Nanobody variants against a Halobacteriales LppX_LprAFG lipoprotein

The target, an LppX_LprAFG lipoprotein from Halobacteriales: MVLVALVLTSGCSFLGGDATPTEPDESPTATSTPTTSPTVTPTATPSEYPAGYSDSGVTDAETALSTHVDTLVDRQSFVVDINGSVAAGNGTRALRQLQSIDVDDERGIVAVNGTSGVERVTYFADGKRYLRVDPPGENNTRYNVTNATLEPRGFAGGGFLAPILTNVTFGGANETETENGTFYAYRSTEVDRSVFPTLFGPSVNPENVTRFEAGIVVDESGIVRRASYQAFVDRGDEQLFVRLDLRTYGIDEATISPPTWLDEAEAQS

The starting nanobody, numbered sequentially rather than by an antibody scheme: QLQLVESGGGLVQAGGSMRLSCAASRNIRDYIMGWHRQAPGKQRELVAKIANKFTIYADSVKGRFTISRDNTKNTVYLQMNSLKVEDTAVYYCAADNPGKLEPYWGQGTQVTVSS

Folding the sequences together gives this model.
């Protein structure tokens, strides 16, 4: 199972330092409308849908994705938390990629627990990238410190969202009003099966994937608050149940404490 | 919209057994059903999940607890054997699927294991 490959598309390069900067982080097309006049009062309950979405599904995947990323990176801080599991018979393997960023303080942390048991923590601060790797089994922690620029767009989960938004057809919106605003929920109706190696691992034969389901929940501002997918994957003599789930939270509330191992990392680098 | 009602909790001696039930108001076939628990002063934690035939257990309960479901009765069960005092908690049933922001939760049932 190759869920680890999906996690590596989060925008934080393992081999990194030489990554091309992500697209310039300009504000979305500025609302240049002359209606920035100060007397305009927003309508209390419009029936609009977030950019790239409609009452009948995702209508523009590129716009939906860019709105999510651009809106998040304009906030003070946020968390993108990706959890995956593979259940087989009586055993389960899990993965997690937790990405936290304080955009204002220019600090970021990515913690990855892969299905192989390798644990990685990447911390960005002060123009440096601190890496800690704990291989499974033996206590053999390794550190690396390099110069690197924090790139907030890499924390928004775009690599997880893009294949879903682009290759899955969604049905009509289910709107839910809460104390925290309106949420728009979409469930899959079809999928381009050629995406399965991207979603479930490069060695997966699309013919062996069944009962695929995906869902997206987006808020009024166009931030994807949850995106998940699941399927059964047949491997000849066994069937696996695979599920991945992205959640966005901690918006303007996330804080980042420097890891306790930074001095050790400096000493070994 | 989906209502979950837990039952079967109560007082039990350490080493004993107990079976919890979670009745759903609607079809649960398309949900990942689960049991979570919250001990006094602690955060709610996963106990078990079931998706179709596949089950997932917290390490602390593996080999002692069994989750199962009966889709014809829209009911999920948690068989708890070899109970320990540290299993004392309020147990909550949960139902989740892709396309929901938050799971549905039951109101919980108290399990108390006395030594």
């Amino acid at each position: 199972m190759v869920l680890v490959a999906l996690v590596l598309t989060s925008g934080c390069s393992f081999l990194g330092g030489d990554a091309t900067p992500t697209e310039p982080d300009e504000s979305p097309t500025a609302t240049s409308t002359p209606t920035t006049s100060p007397t305009v009062t927003p309508t209390a309950t419009p029936s609009e849908y977030p950019a790239g979405y409609s009452d009948s599904g995702v209508t523009d995947a590129e716009t939906a994705l860019s709105t999510h990323v651009d809106t998040l990176v304009d906030r003070q801080s946020f968390v993108v938390d990706i959890n995956g599991s593979v259940a087989a018979g009586n055993g389960t393997r899990a993965l997690r990629q937790l990405q936290s960023i304080d955009v204002d303080d220019e600090r970021g942390i990515v913690a990855v627990n892969g299905t192989s048991g390798v644990e990685r923590v990447t911390y960005f601060a002060d123009g440096k990238r601190y890496l800690r790797v704990d291989p499974p089994g033996e206590n053999n922690t390794r550190y690396n410190v390099t110069n690197a620029t924090l790139e907030p767009r890499g924390f928004a989960g775009g690599g997880f969202l893009a294949p879903i938004l682009t290759n899955v057809t969604f049905g009509g919106a289910n709107e839910t009003e809460t104390e925290n605003g309106t949420f728009y929920a979409y469930r899959s109706t079809e999928v381009d099966r050629s995406v399965f190696p991207t979603l479930f691992g490069p060695s997966v034969n699309p013919e062996n994937v069944t009962r695929f389901e995906a869902g997206i929940v987006v808020d009024e501002s166009g931030i994807v608050r949850r995106a998940s997918y699941q399927a059964f994957v047949d491997r000849g003599d066994e069937q696996l149940f695979v599920r991945l789930d992205l959640r966005t939270y901690g918006i303007d509330e996330a804080t980042i404490s420097p890891p306790t191992w930074l001095d050790e990392a400096e000493a070994q680098s | 919209q989906l209502q979950l009602v837990e039952s079967g909790g109560g007082l039990v001696q350490a080493g004993g057994s107990m079976r919890l039930s979670c009745a759903a108001s609607r079809n649960i076939r398309d949900y990942i059903m689960g049991w979570h628990r919250q001990a006094p002063g602690k955060q709610r934690e996963l106990v078990a999940k079931i998706a179709n035939k596949f089950t997932i257990y917290a390490d602390s309960v593996k080999g002692r607890f069994t989750i199962s479901r009966d889709n014809t009765k829209n009911t999920v069960y948690l068989q708890m054997n070899s109970l320990k005092v540290e299993d004392t908690a309020v147990y909550y049933c949960a139902a989740d699927n892709p396309g929901k922001l938050e799971p549905y939760w039951g109101q919980g049932t108290q399990v108390t294991v006395s030594s």

All structures and binding outcomes here were computed, not measured.

The first candidate set I32N and N52I against the starting design, and predicted binding heavily favored the start. The binder's Ile32 had rested on target Phe241 and Arg243, and its Asn52 on target Phe232. The variant could not be placed reliably, leaving each edit's share unclear.

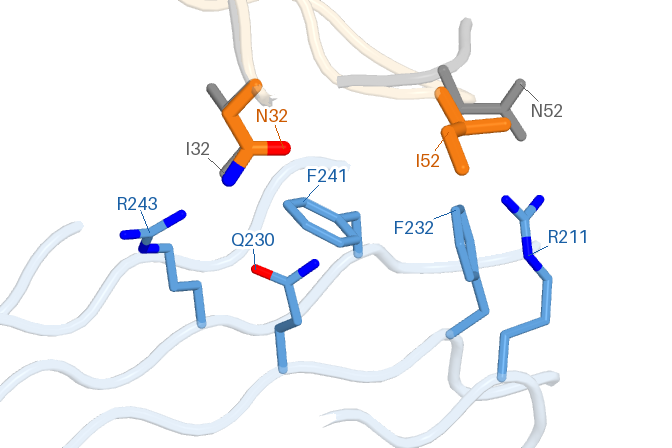
I32N and N52I overlaid on the earlier pose near target Phe232, Phe241 and Arg243, with old side chains gray, new ones orange and target residues blue. In every panel, a dashed line is a polar contact in that particular model; the text goes by what most predictions agree on, which may be fewer bonds.

The D96A and L101F form was predicted to perform far worse than the start, still the current lead. Alanine could not replace binder Asp96's salt bridges to target Arg226 and Arg243, and phenylalanine added bulk where binder Leu101 had met target Phe183 and Val217. No dependable binding mode emerged.

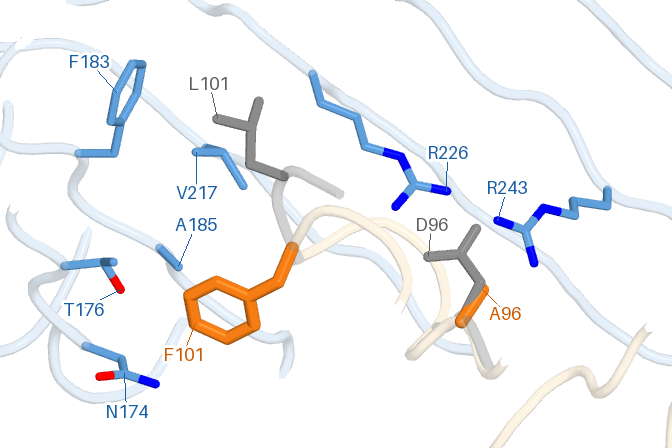
D96A and L101F overlaid on the earlier pose near target Phe183, Val217, Arg226 and Arg243.

Bearing I32D and L101S, the binder was expected to bind much less strongly. Its position became uncertain, perhaps because polar side chains had replaced hydrophobic ones against target Phe241, Phe183 and Val217.

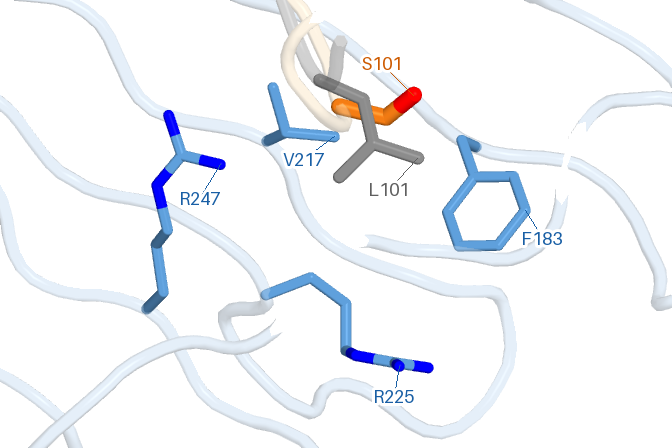
L101S beside target Phe183 and Val217.

Together, D30N, I56E and K100T were predicted to strengthen binding. Binder Asp30, in CDR1, had sat near the similarly negative target Glu213, whereas neutral asparagine hydrogen-bonded to both Glu213 and Arg211. The binder's Glu56 traded packing on target Thr92 for a hydrogen bond, and its Thr100 kept a backbone hydrogen bond to target Arg226. Relieved repulsion plausibly helped, though no edit was isolated. All three were carried forward.

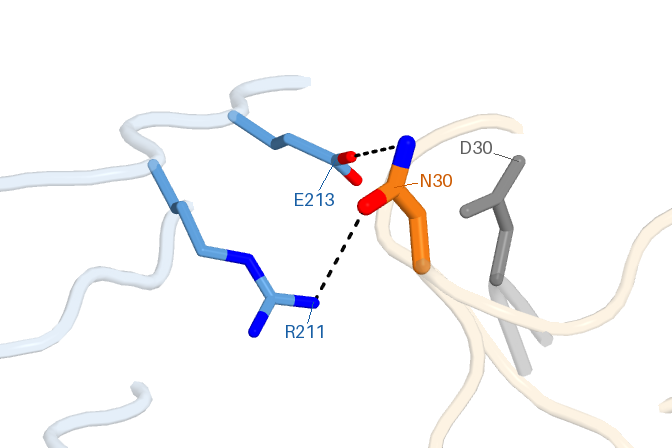
D30N beside target Arg211 and Glu213.

Adding I32Y and G99T would, by prediction, severely compromise binding. Binder Tyr32 still lay against target Phe241 and Arg243, and binder Thr99 reached target Arg187, but the binder's Asn30 lost its hydrogen bonds. The added bulk may have displaced CDR1.

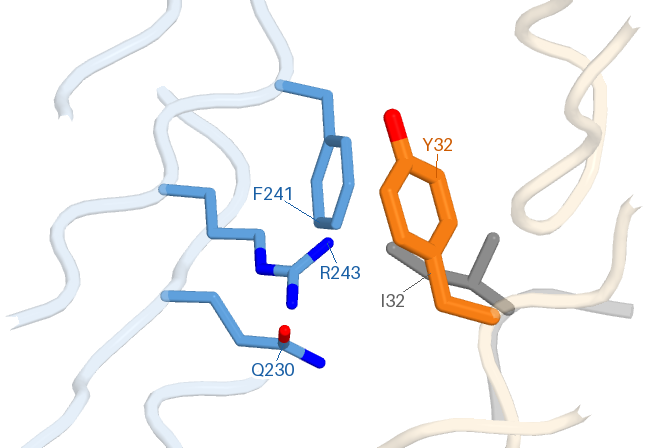
I32Y beside target Phe241 and Arg243.

Judged against the current lead, the I32Y, K53N and P98T candidate had a far looser modelled hold. Binder Pro98 had nestled against target Glu213, Ala214, Ser228 and Gln230, while binder Lys53 had only grazed target Gln239. No trustworthy complex resulted, although the recurrence of I32Y cast suspicion on that edit.

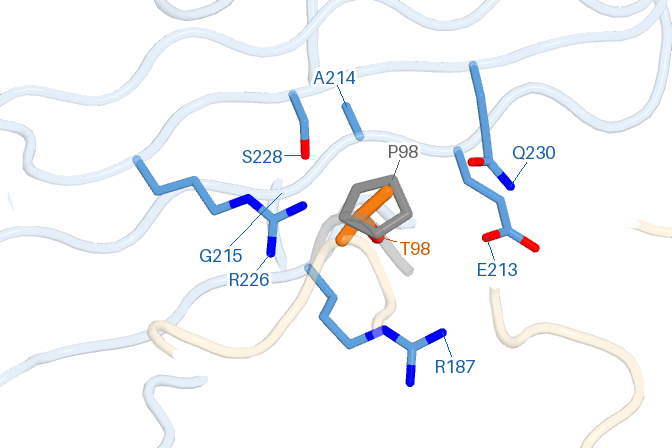
P98T beside target Glu213, Ala214, Ser228 and Gln230.

Y31D with P98V, compared with the current lead, gave the predicted advantage to the variant. Binder Val98, in CDR3, kept proline's partners and added target Gly215 and Arg243, suggesting that its branched side chain filled this patch of sheet better. Binder Tyr31 had merely brushed target Arg187, and aspartate found no lasting partner. Both edits were kept.

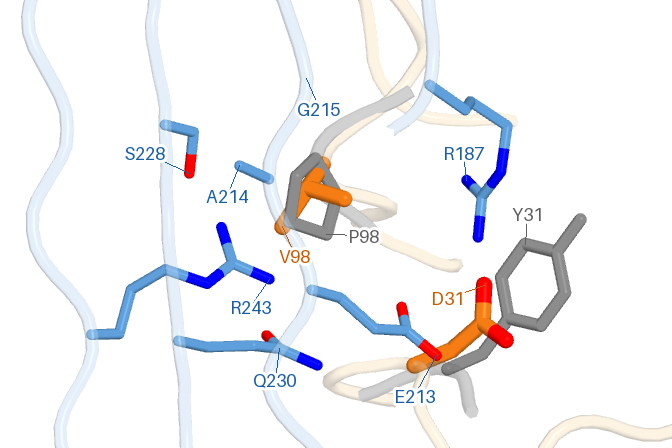
P98V and Y31D with target Arg187, Gly215 and Arg243.

Against the target, the N97E and V98L form performed far worse in prediction than the current lead. Binder Glu97 gained a salt bridge to target Arg187, but the binder's Leu98 no longer touched target Gly215, and its Arg29 lost a backbone hydrogen bond to target Arg211. Leucine may have been too long to sit as valine did.

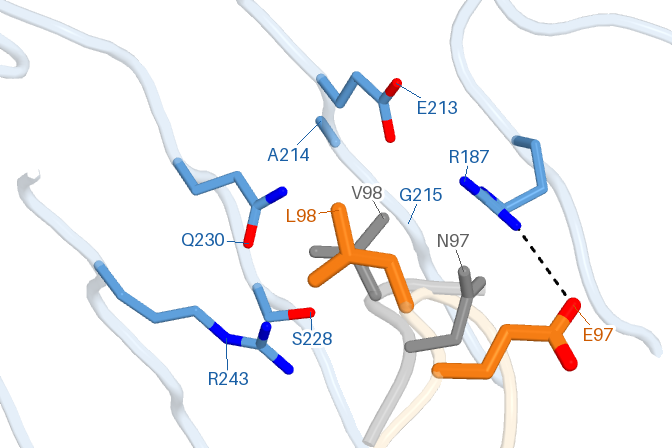
V98L and N97E with target Arg187, Glu213 and Gly215.

With V98P and E102D, the binder was expected to bind less strongly. The restored proline gave up target Gly215 and Arg243, while either acid at binder position 102 scarcely reached target Arg247. Lost packing seemed the likelier cause.

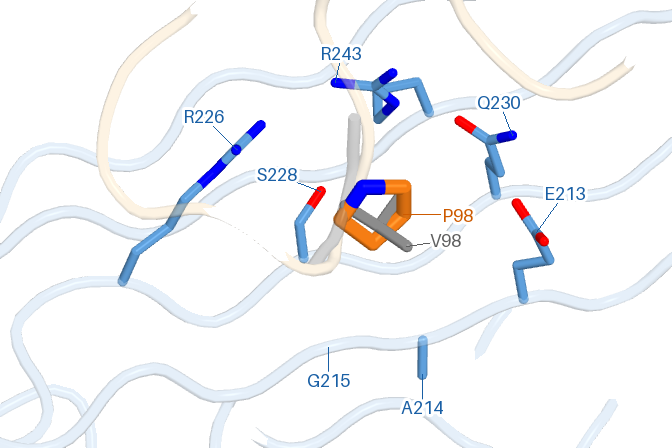
V98P beside target Ala214, Gly215 and Arg243.

The combination of R29Y, N97R and V98P was predicted to leave binding about unchanged. Binder Tyr29 removed a positive charge beside target Arg211 and hydrogen-bonded to it, while binder Arg97 formed a salt bridge with target Glu213, despite nearing target Arg187. Proline this time retained target Arg243. These contacts may have offset the loss of valine, but the current lead stayed.

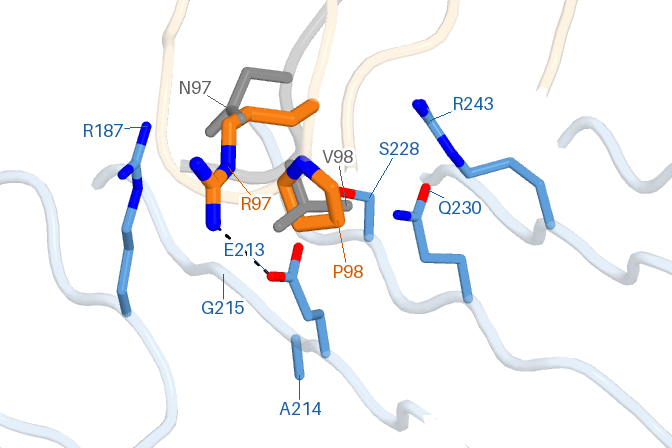
V98P and N97R with target Arg187, Glu213 and Arg243.

Making N52R and V98P was expected to compromise binding badly. Proline again shed target Gly215 and Arg243. Binder Arg52 kept contact with target Phe232 but brought a positive charge up to target Arg211, which lost its hydrogen bonds to binder Arg29 and Asn30. Repulsion probably compounded the poorer packing.

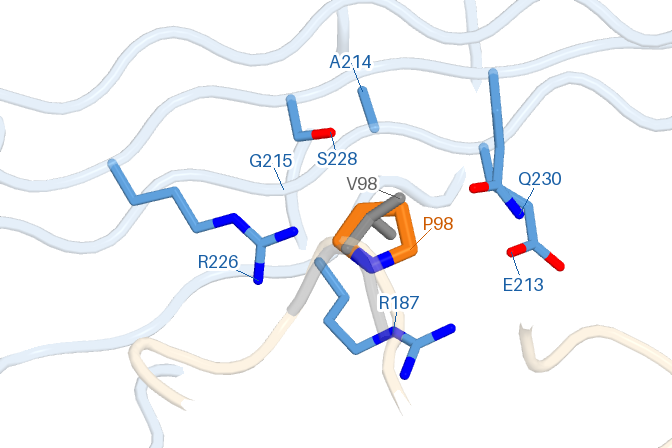
V98P beside target Glu213, Gly215 and Gln230.

Relative to the current lead, the A51I and T100S candidate's computed hold was firmer. In CDR2, binder Ala51 had touched only target Phe241, whereas isoleucine spanned Phe232 as well. Binder Ser100 preserved the backbone hydrogen bond to target Arg226. Fuller coverage of the aromatic rings was the more apparent explanation, though untested alone. Both edits were carried forward.

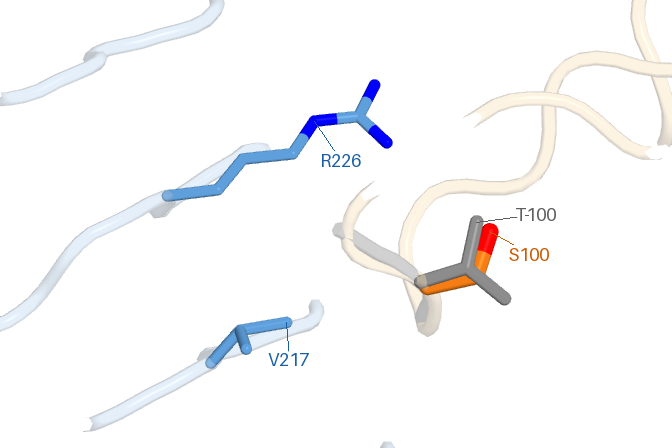
T100S beside target Val217 and Arg226.

Between the R29I, N52R and L101I candidate and the current lead, predicted binding strongly favored the lead. The binder's Ile29 lost the backbone hydrogen bond to target Arg211, and its Arg52 again placed like charge there. Binder Ile101 kept target Val217 but lost Phe183 and Arg225, suggesting that leucine's shape mattered as well as its hydrophobicity.

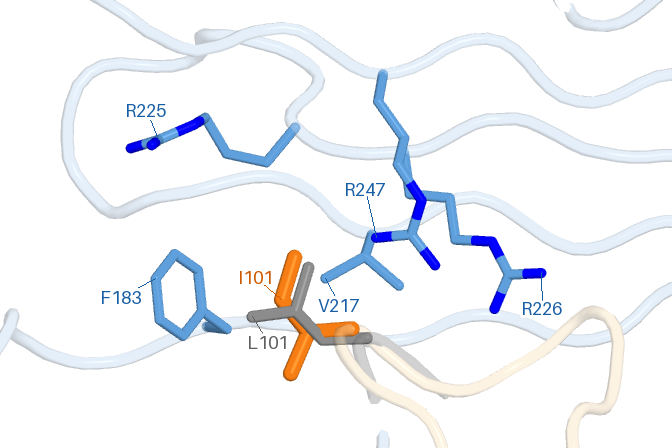
L101I beside target Phe183, Val217 and Arg225.

The I32Q and K53D form was modelled as performing worse than the current lead. Binder Gln32 only skimmed target Phe241 and Arg243, and binder Ile51 came away from target Phe232. Binder position 53 had little contact to lose, so weaker hydrophobic packing was the more plausible cause.

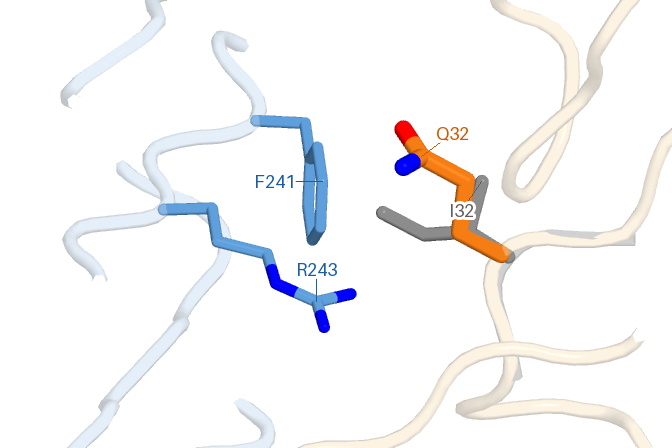
I32Q beside target Phe241 and Arg243.

Carrying I32Y and D96Q, the binder was predicted to bind far less strongly. No reliable pose was available to explain this, but neutral glutamine could not reproduce the salt bridges to target Arg226 and Arg243, and tyrosine at binder position 32 had accompanied large losses before.

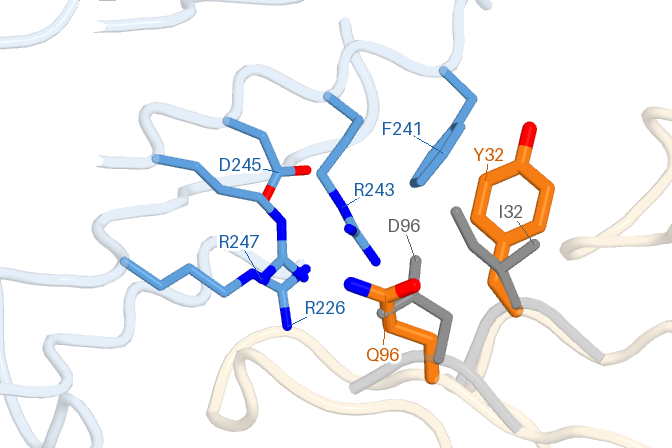
I32Y and D96Q overlaid on the earlier pose near target Arg226, Phe241 and Arg243.

Paired, R29Y and N52R were predicted to weaken binding. Binder Arg52 once more approached target Arg211, which lost its hydrogen bond to binder Asn30 and hardly met binder Tyr29. Since tyrosine had engaged that residue earlier, the added arginine seemed the likelier disturbance.

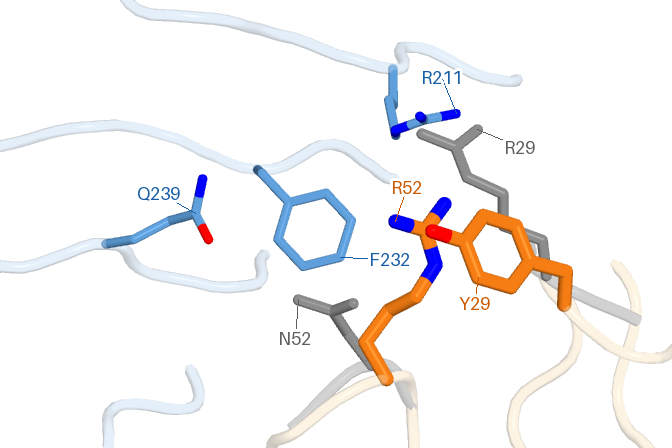
N52R and R29Y with target Arg211 and Phe232.

The best design overall combined D30N, Y31D, A51I, I56E, P98V and K100S, and was predicted to bind far better than the start, with a confidently modelled interface.

Its sequence: QLQLVESGGGLVQAGGSMRLSCAASRNIRNDIMGWHRQAPGKQRELVAKIINKFTEYADSVKGRFTISRDNTKNTVYLQMNSLKVEDTAVYYCAADNVGSLEPYWGQGTQVTVSS

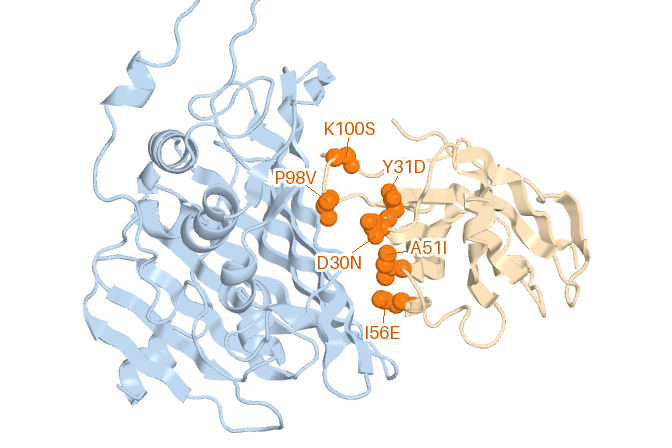
The final complex, with the target pale blue, the binder pale orange and side chains that differ from the start as orange spheres.

Taken together, the predictions favored a binder that covered the hydrophobic patches on the target's strands and suited the charges around them. The binder's Ile32, Ile51 and Phe54 covered the patch formed by target Phe232 and Phe241, although Phe54 was never varied. In the binder's CDR3, the preferred residues were an acidic Asp96 for target Arg226 and Arg243, a compact, branched Val98 over target Gly215, and Leu101 against target Phe183 and Val217. A neutral, hydrogen-bonding Asn30 on the binder suited target Arg211 and Glu213, while binder position 100 bonded through its backbone and accepted several side chains.

The predictions disfavored candidates with polar or bulky aromatic residues at binder position 32, arginine at 52, no charge at 96, leucine at 98, or phenylalanine, serine or isoleucine at 101. Because every candidate combined edits, each of these preferences remained an inference.